The target is a phage tail assembly chaperone-like domain-containing protein from Siovirus germanense, possibly one domain of it. Its site spans helices, strands and loops, and mixes hydrophobic with charged residues.

Target sequence: MKVYQTDIDGYFIGEAIADVDPLDPSNMLIPAGCVEVTPIEVPDWAVLRWVSGEWVAEAIPQGVDWDAVPDIPASDAIRLKRNGLLSDSDWTQLADAPVDTAAWAVYRQALRDVTDQETFPDSVIWPEEPVT

The starting design was an 83-residue helical minibinder: SEKEERRKIFLMFYKELIRYIKENGKLSEELVKADSPEARERIFSAIYIVFRKDPGLPENKAEYLVSIVREYFDEFRASFLSQ

In silico complex, binder last:
Amino acid sequence: MKVYQTDIDGYFIGEAIADVDPLDPSNMLIPAGCVEVTPIEVPDWAVLRWVSGEWVAEAIPQGVDWDAVPDIPASDAIRLKRNGLLSDSDWTQLADAPVDTAAWAVYRQALRDVTDQETFPDSVIWPEEPVT
Amino acid sequence: SEKEERRKIFLMFYKELIRYIKENGKLSEELVKADSPEARERIFSAIYIVFRKDPGLPENKAEYLVSIVREYFDEFRASFLSQ
């Protein structure tokens, strides 16, 4: 049976299949974050959100207004990039990661230290990822 | 709030970004396969380049938008796959 997956904020992210409870076949085992109610059809200008027991259409802006994007300070942009590169490389620190974990740890430390460079926030030198 | 602003900005651009990626076979292929942590790194790097080229955003704005794509990546990828 189809069920409909939502993220933590209730936004629709896809379909899933619910299985019957093998101990009580009249019951369905609903995965966490899924709902049984079929999504309503929405126009291209909207997305679906599960709110208080129902699907609602949430309007999205038409056209892209690139001037609406905040012009954040360079210091904040550098921190966002650093944090993103750290997040992208978290997997290299897992015990069974198929990489040179020590080399990646050196890279990740250089990322943490990027805000300590004397040229910060006007410019920074980004460390290079370890070679495969 | 900042969270609400970031959500609003995501909703403003994500469909246009999906349309662009559908026209770029290599990045489209990477999004389909994006269960590997290494694939995610390549995807965000490529999206940064997209923002820098078209519409040609400054580095600060491109980084801000990439951070939003990271935050909403599961919804973004689900939307990409459903189209």

All structures and outcomes here are a structural model's predictions, plausible but not verified by experiment. Every mutation was made in the binder, and residues belong to the binder unless marked as the target's.

## Trial 1: E5K and M12R

In helix 1, E5 grazed target P70, while M12 rested against target V64 and D65. Replacing both was predicted to be harmful, so the start remained the running best. K5 still grazed target P70, but R12 only skimmed its neighbours. A charged group probably suited this spot less than methionine's nonpolar chain.

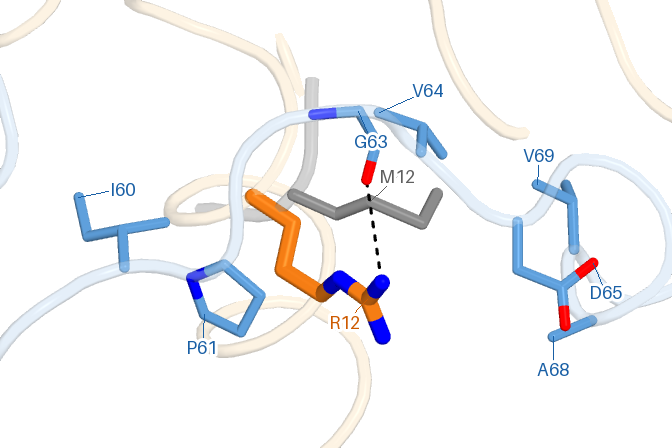
M12R near target V64 and D65, with the old side chain gray, the new one orange and target residues blue. Dashes in these pictures mark polar contacts in a single prediction; a bond that most other predictions lack is treated as absent in the text.

## Trial 2: P37K and S67G

P37 in helix 3 lay against target W91, and S67 in helix 4 against target L80. The pair was predicted to be very damaging, leaving no reliable placement. Lysine may have lost proline's ring-to-ring fit, and glycine can loosen a helix.

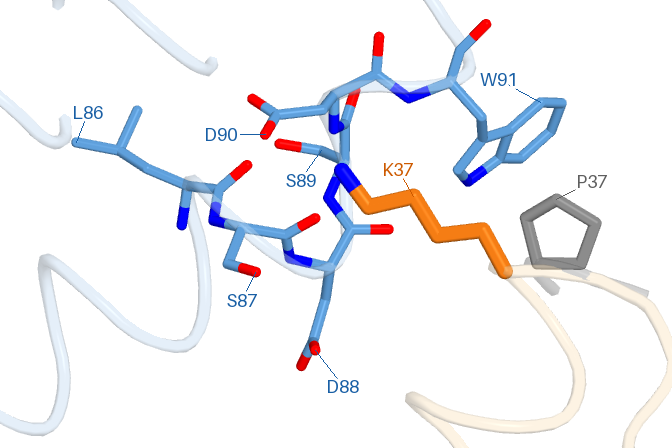
P37K, overlaid on the earlier pose, near target D88 and W91.

## Trial 3: I9R and Y64R

I9 in helix 1 and Y64 in helix 4 both met target P70, and Y64 also reached target I72. Arginines here were predicted to be highly harmful. The complex became uncertain, perhaps because charges now faced a nonpolar patch.

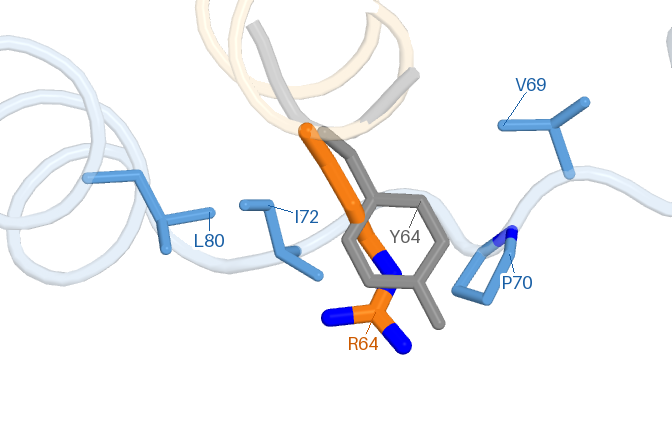
Y64R, overlaid on the earlier pose, near target V69, P70 and I72.

## Trial 4: M12Q and K15L

M12 covered target V64 and D65, while K15 hydrogen-bonded to the backbone of target D44 and leaned on target I60. The prediction was that these mutations were severely damaging. Q12 only brushed target V64, L15 made no lasting contact, and E16 also left target V64. Helix 1 seemed to have loosened its hold.

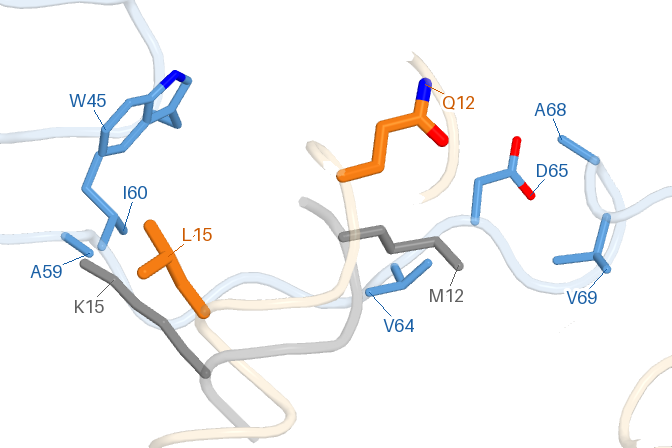
K15L and M12Q near target I60, V64 and D65.

## Trial 5: M12P and A78V

M12 sat on target V64 and D65, whereas A78 in helix 4 had no regular partner. This combination was predicted to be very harmful. No dependable pose emerged, and proline, which lacks a backbone hydrogen-bond donor, may have distorted helix 1.

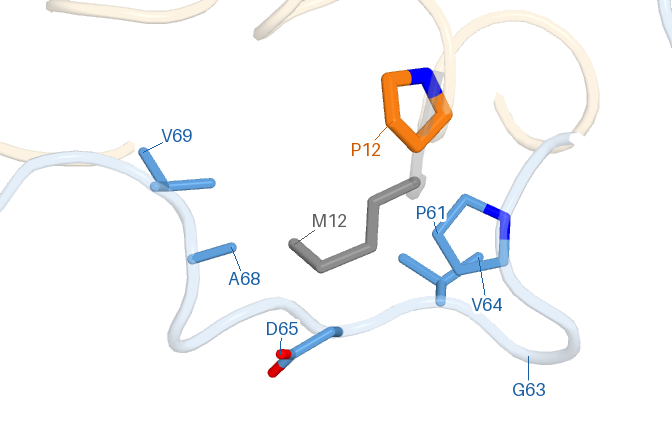
M12P near target V64 and D65.

## Trial 6: R7F, R70K and A78M

R7 in helix 1 touched target Y11. R70 in helix 4 lay over target G84 and formed a salt bridge with target D88, while A78 was unengaged. Together the mutations were predicted to be badly damaging, and the binder's position was unresolved. Lysine keeps the charge but may not reproduce arginine's reach and geometry.

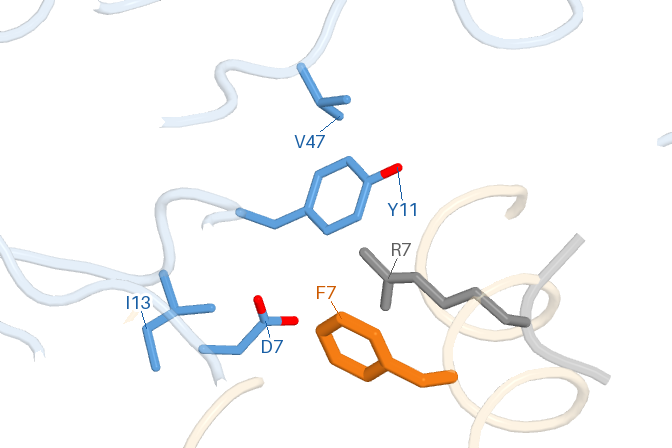
R7F near target D7 and Y11.

## Trial 7: I9A, K15S and Y64V

I9 met target P70, K15 reached target D44 and I60, and Y64 covered target P70 and I72. Shrinking all three was predicted to be strongly harmful. The binder shifted: A9 met target V64 and W66, F13 lost target W66, and S15 and V64 made only glancing contacts. The smaller side chains probably left the interface underfilled.

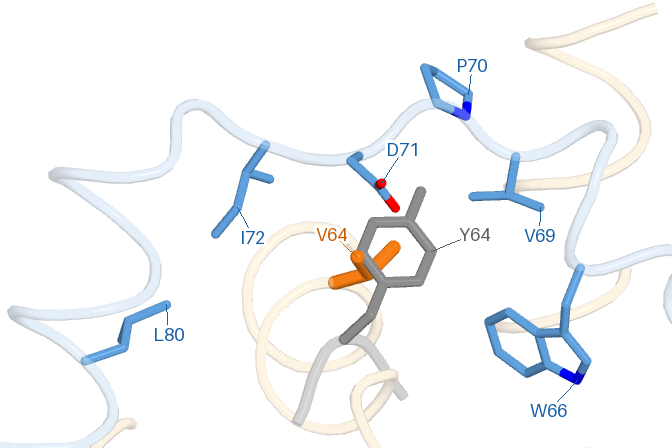
Y64V near target P70 and I72.

## Trial 8: I9A and F13M

In helix 1, I9 touched target P70 and F13 touched target W66. These mutations were predicted to be tolerated, with little difference, and the start stayed the running best. M13 kept target W66, now joined by M12, while A9 lost contact and K15 lost its hydrogen bond. Hydrophobic cover on the tryptophan may have compensated, and I9A alone seemed unlikely to explain trial 7.

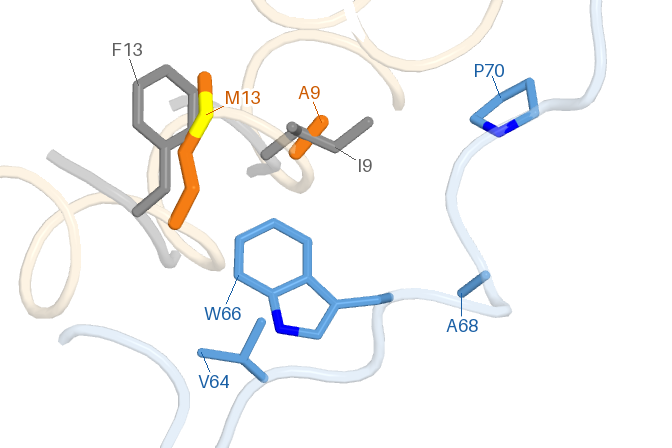
F13M and I9A near target W66 and P70.

## Trial 9: K3E, M12H and K61Y

K3 had no persistent contact, and M12 met target V64 and D65. K61 in helix 4 ran along target V69, P70 and D71, hydrogen-bonding to that valine's backbone. The set was predicted to be very damaging. With no trustworthy pose, one could only suspect that rigid rings fitted poorly where flexible chains had been.

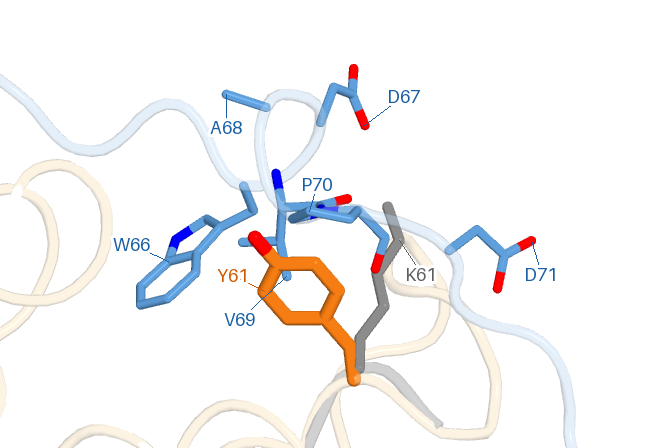
K61Y, overlaid on the earlier pose, near target V69, P70 and D71.

## Trial 10: I9L, Y14L and N60F

I9 touched target P70, and Y14 skimmed target V47 and I60. N60 in helix 4 hydrogen-bonded to the backbone of target I72 and met target A77. A large, harmful effect was predicted, with no clear placement. Phenylalanine's added bulk and inability to make that bond may have contributed.

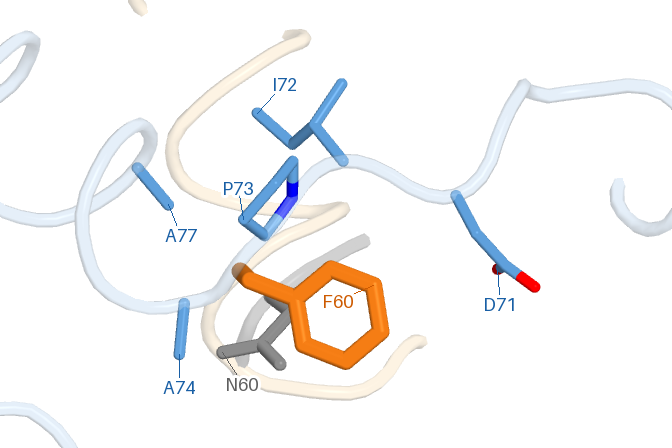
N60F near target D71, I72 and A77.

## Trial 11: F13I, S67D and R70E

F13 lay on target W66 and S67 on target L80, while R70 paired with target D88. These changes were predicted to be deeply damaging. The binder moved, and although I13 kept target W66, D67 and E70 found no stable partners and P37 left target W91. Repulsion from target D88 was a likely cause.

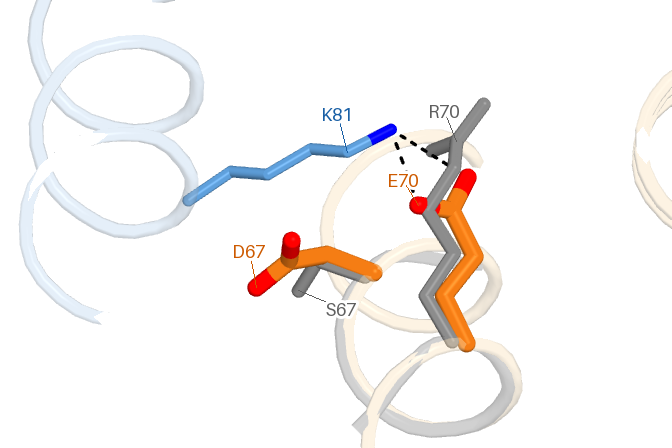
R70E and S67D near target K81, with the old binder overlaid on the new pose.

## Trial 12: K61R, S67L and E75N

In helix 4, K61 bonded to the backbone of target V69, S67 touched target L80, and E75 sat near the like-charged target D7. The trio was predicted to be very harmful, and the pose was indeterminate. Bulkier residues at 61 and 67 may have outweighed any relief of repulsion.

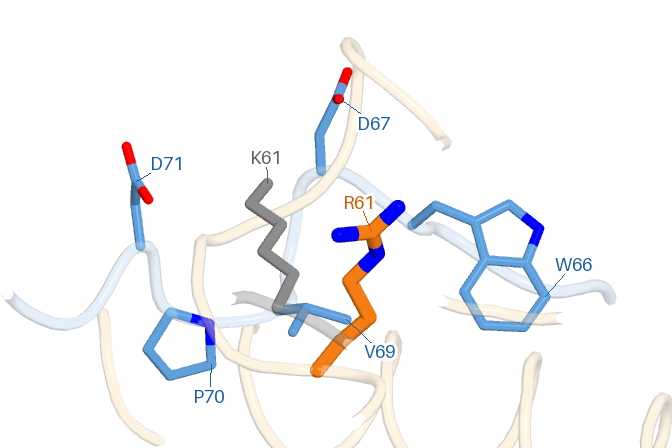
K61R, overlaid on the earlier pose, near target V69, P70 and D71.

## Trial 13: P37R and K61M

P37 rested on target W91, and K61 hydrogen-bonded to the backbone of target V69. Exchanging them was predicted to be severely damaging. No convincing complex formed. Methionine lacks lysine's amino group for that bond, and arginine may have fitted the tryptophan less well than proline.

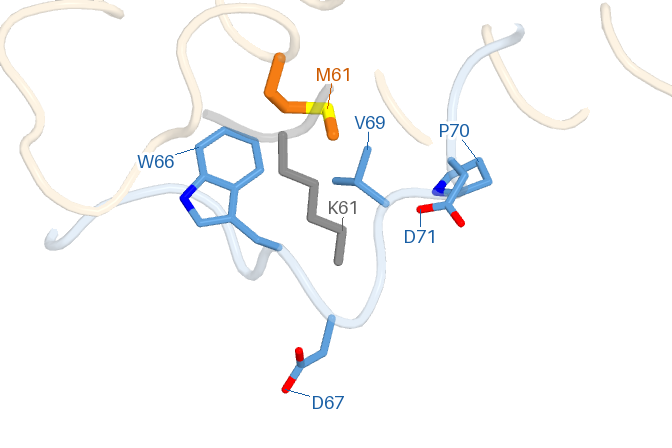
K61M near target V69, P70 and D71.

## Trial 14: E5L and S67E

E5 brushed target P70, and S67 sat against target L80. This pair was predicted to be highly harmful, with the binder's location left in doubt. Like the other losses involving position 67, it suggested that serine's size suited the spot.

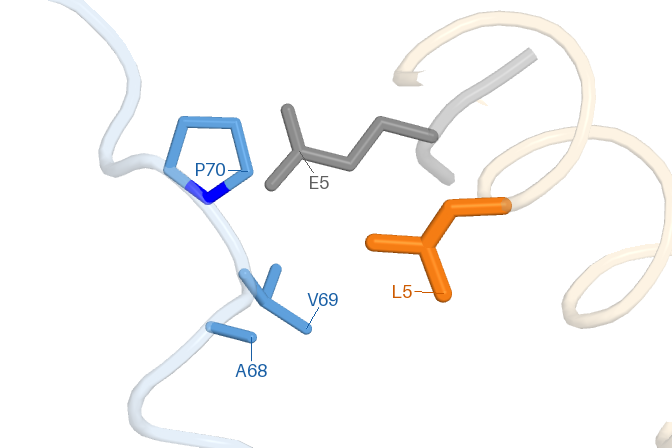
E5L near target A68, V69 and P70.

## Trial 15: P55M, K61M and Y64I

P55 in helix 3 touched target W66, while K61 and Y64 lined the target loop from V69 to I72. The mutations were predicted to be very damaging and gave no credible pose. Losing both lysine's hydrogen bond and tyrosine's broad ring probably weakened the modelled grip on this loop.

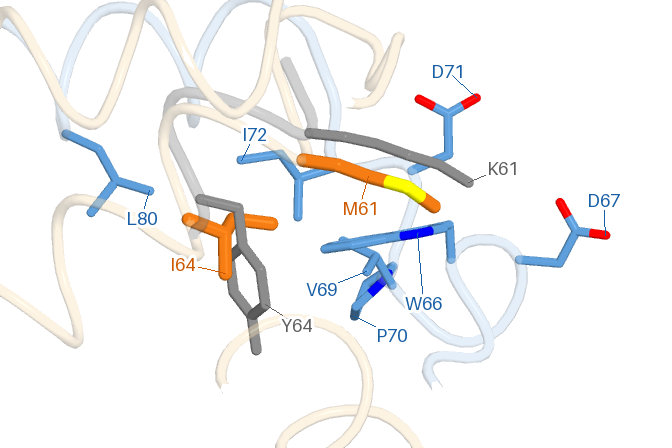
K61M and Y64I, overlaid on the earlier pose, near target V69, P70 and I72.

## Trial 16: R7Y and M12I

R7 contacted target Y11, and M12 contacted target V64 and D65. The substitutions were predicted to be strongly harmful, and placement was unreliable. Isoleucine is hydrophobic but branched, so methionine's shape may have mattered, as may the charge lost at position 7.

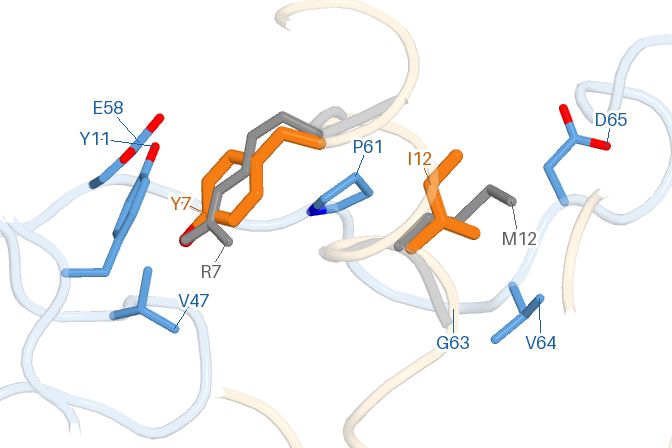
M12I and R7Y, overlaid on the earlier pose, near target Y11, V64 and D65.

## Trial 17: E63Q and R70E

In helix 4, E63 lay against target A77 and K81, and R70 bridged to target D88. Altering both was predicted to be badly damaging. The pose was undefined, plausibly because the mutations removed favorable charge pairing and set an acid opposite an acid.

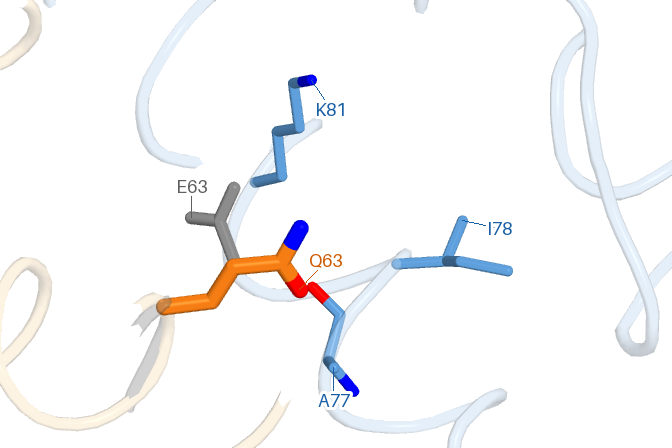
E63Q, overlaid on the earlier pose, near target A77 and K81.

## Trial 18: E41S and S79R

E41 in helix 3 pressed on target D88, close to the like-charged target E129. S79 in helix 4 had no consistent contact. The pair was predicted to be helpful and became the running best. S41 still touched target D88, without the repulsion, and R79 reached target V47. Either charge relief or the added contact could explain the gain.

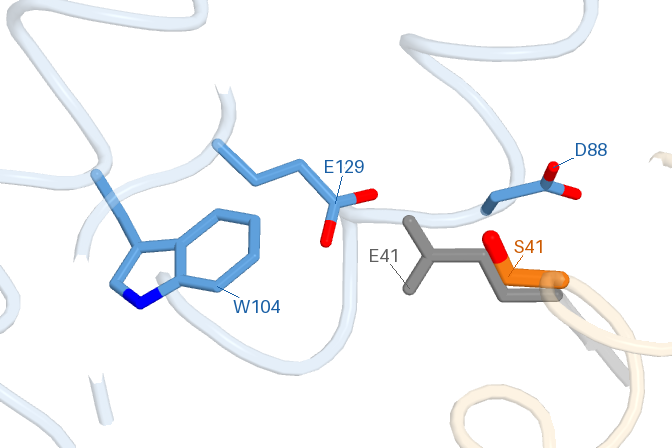
E41S near target D88 and E129.

## Trial 19: L11K, E38D and P55Q

In the running best, L11 in helix 1 met target V47 and I60. In helix 3, E38 touched target W91 and P55 touched target W66. These mutations were predicted to be advantageous and were kept.

K11 formed salt bridges with target D7 and D9 and lay against target Y11, and R7 also paired with target D7. D38 kept target W91, while Q55 added a hydrogen bond to target W66. Better charge and polar matching probably helped, though no mutation was tested alone.

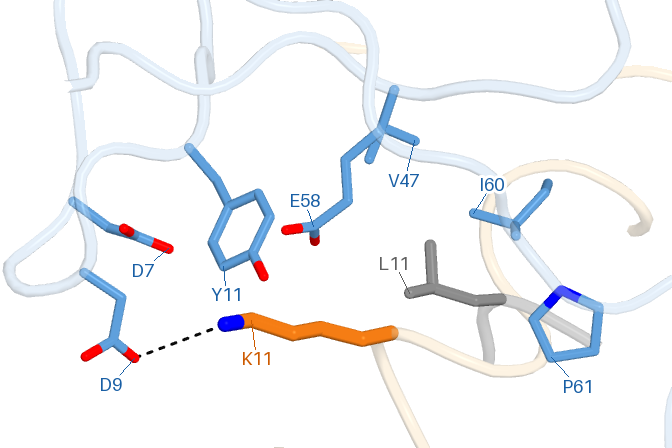
L11K near target D7, D9 and Y11.

## The final design

The best design overall carried L11K, E38D, E41S, P55Q and S79R, and was predicted to be far better than the start. In its confidently modelled interface, S41 hydrogen-bonded to target E129, and R79 bonded to the backbone of target F12 and touched target I13.

Final sequence: SEKEERRKIFKMFYKELIRYIKENGKLSEELVKADSPDARSRIFSAIYIVFRKDQGLPENKAEYLVSIVREYFDEFRARFLSQ

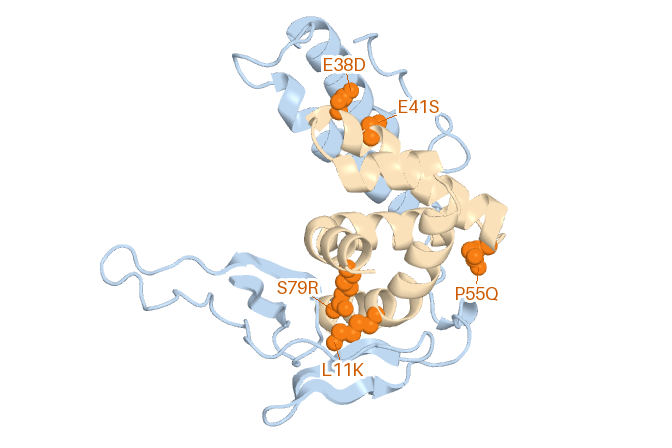
The final complex, target pale blue and binder pale orange, with side chains that differ from the start as orange spheres.

The predictions favor a hydrophobic centre, with F13, F51, L57 and L65 around target W66, methionine at 12 against target V64, and a broad ring at 64 over target P70 and I72. They favor hydrogen-bonding side chains at 55 for target W66 and at 60 and 61 for the adjoining loop's backbone, with proline at 37 against target W91 and serine at 67 against target L80.

Around the target's acids, they favor positive residues at 7, 11 and 70 and a small neutral one at 41, with arginine at 79 reaching the target's F12 backbone. They disfavor acids facing target D88 or E129, proline within helix 1, and replacing M12, K61, Y64 or S67. Because mutations always came in groups, each single-position preference remains an inference.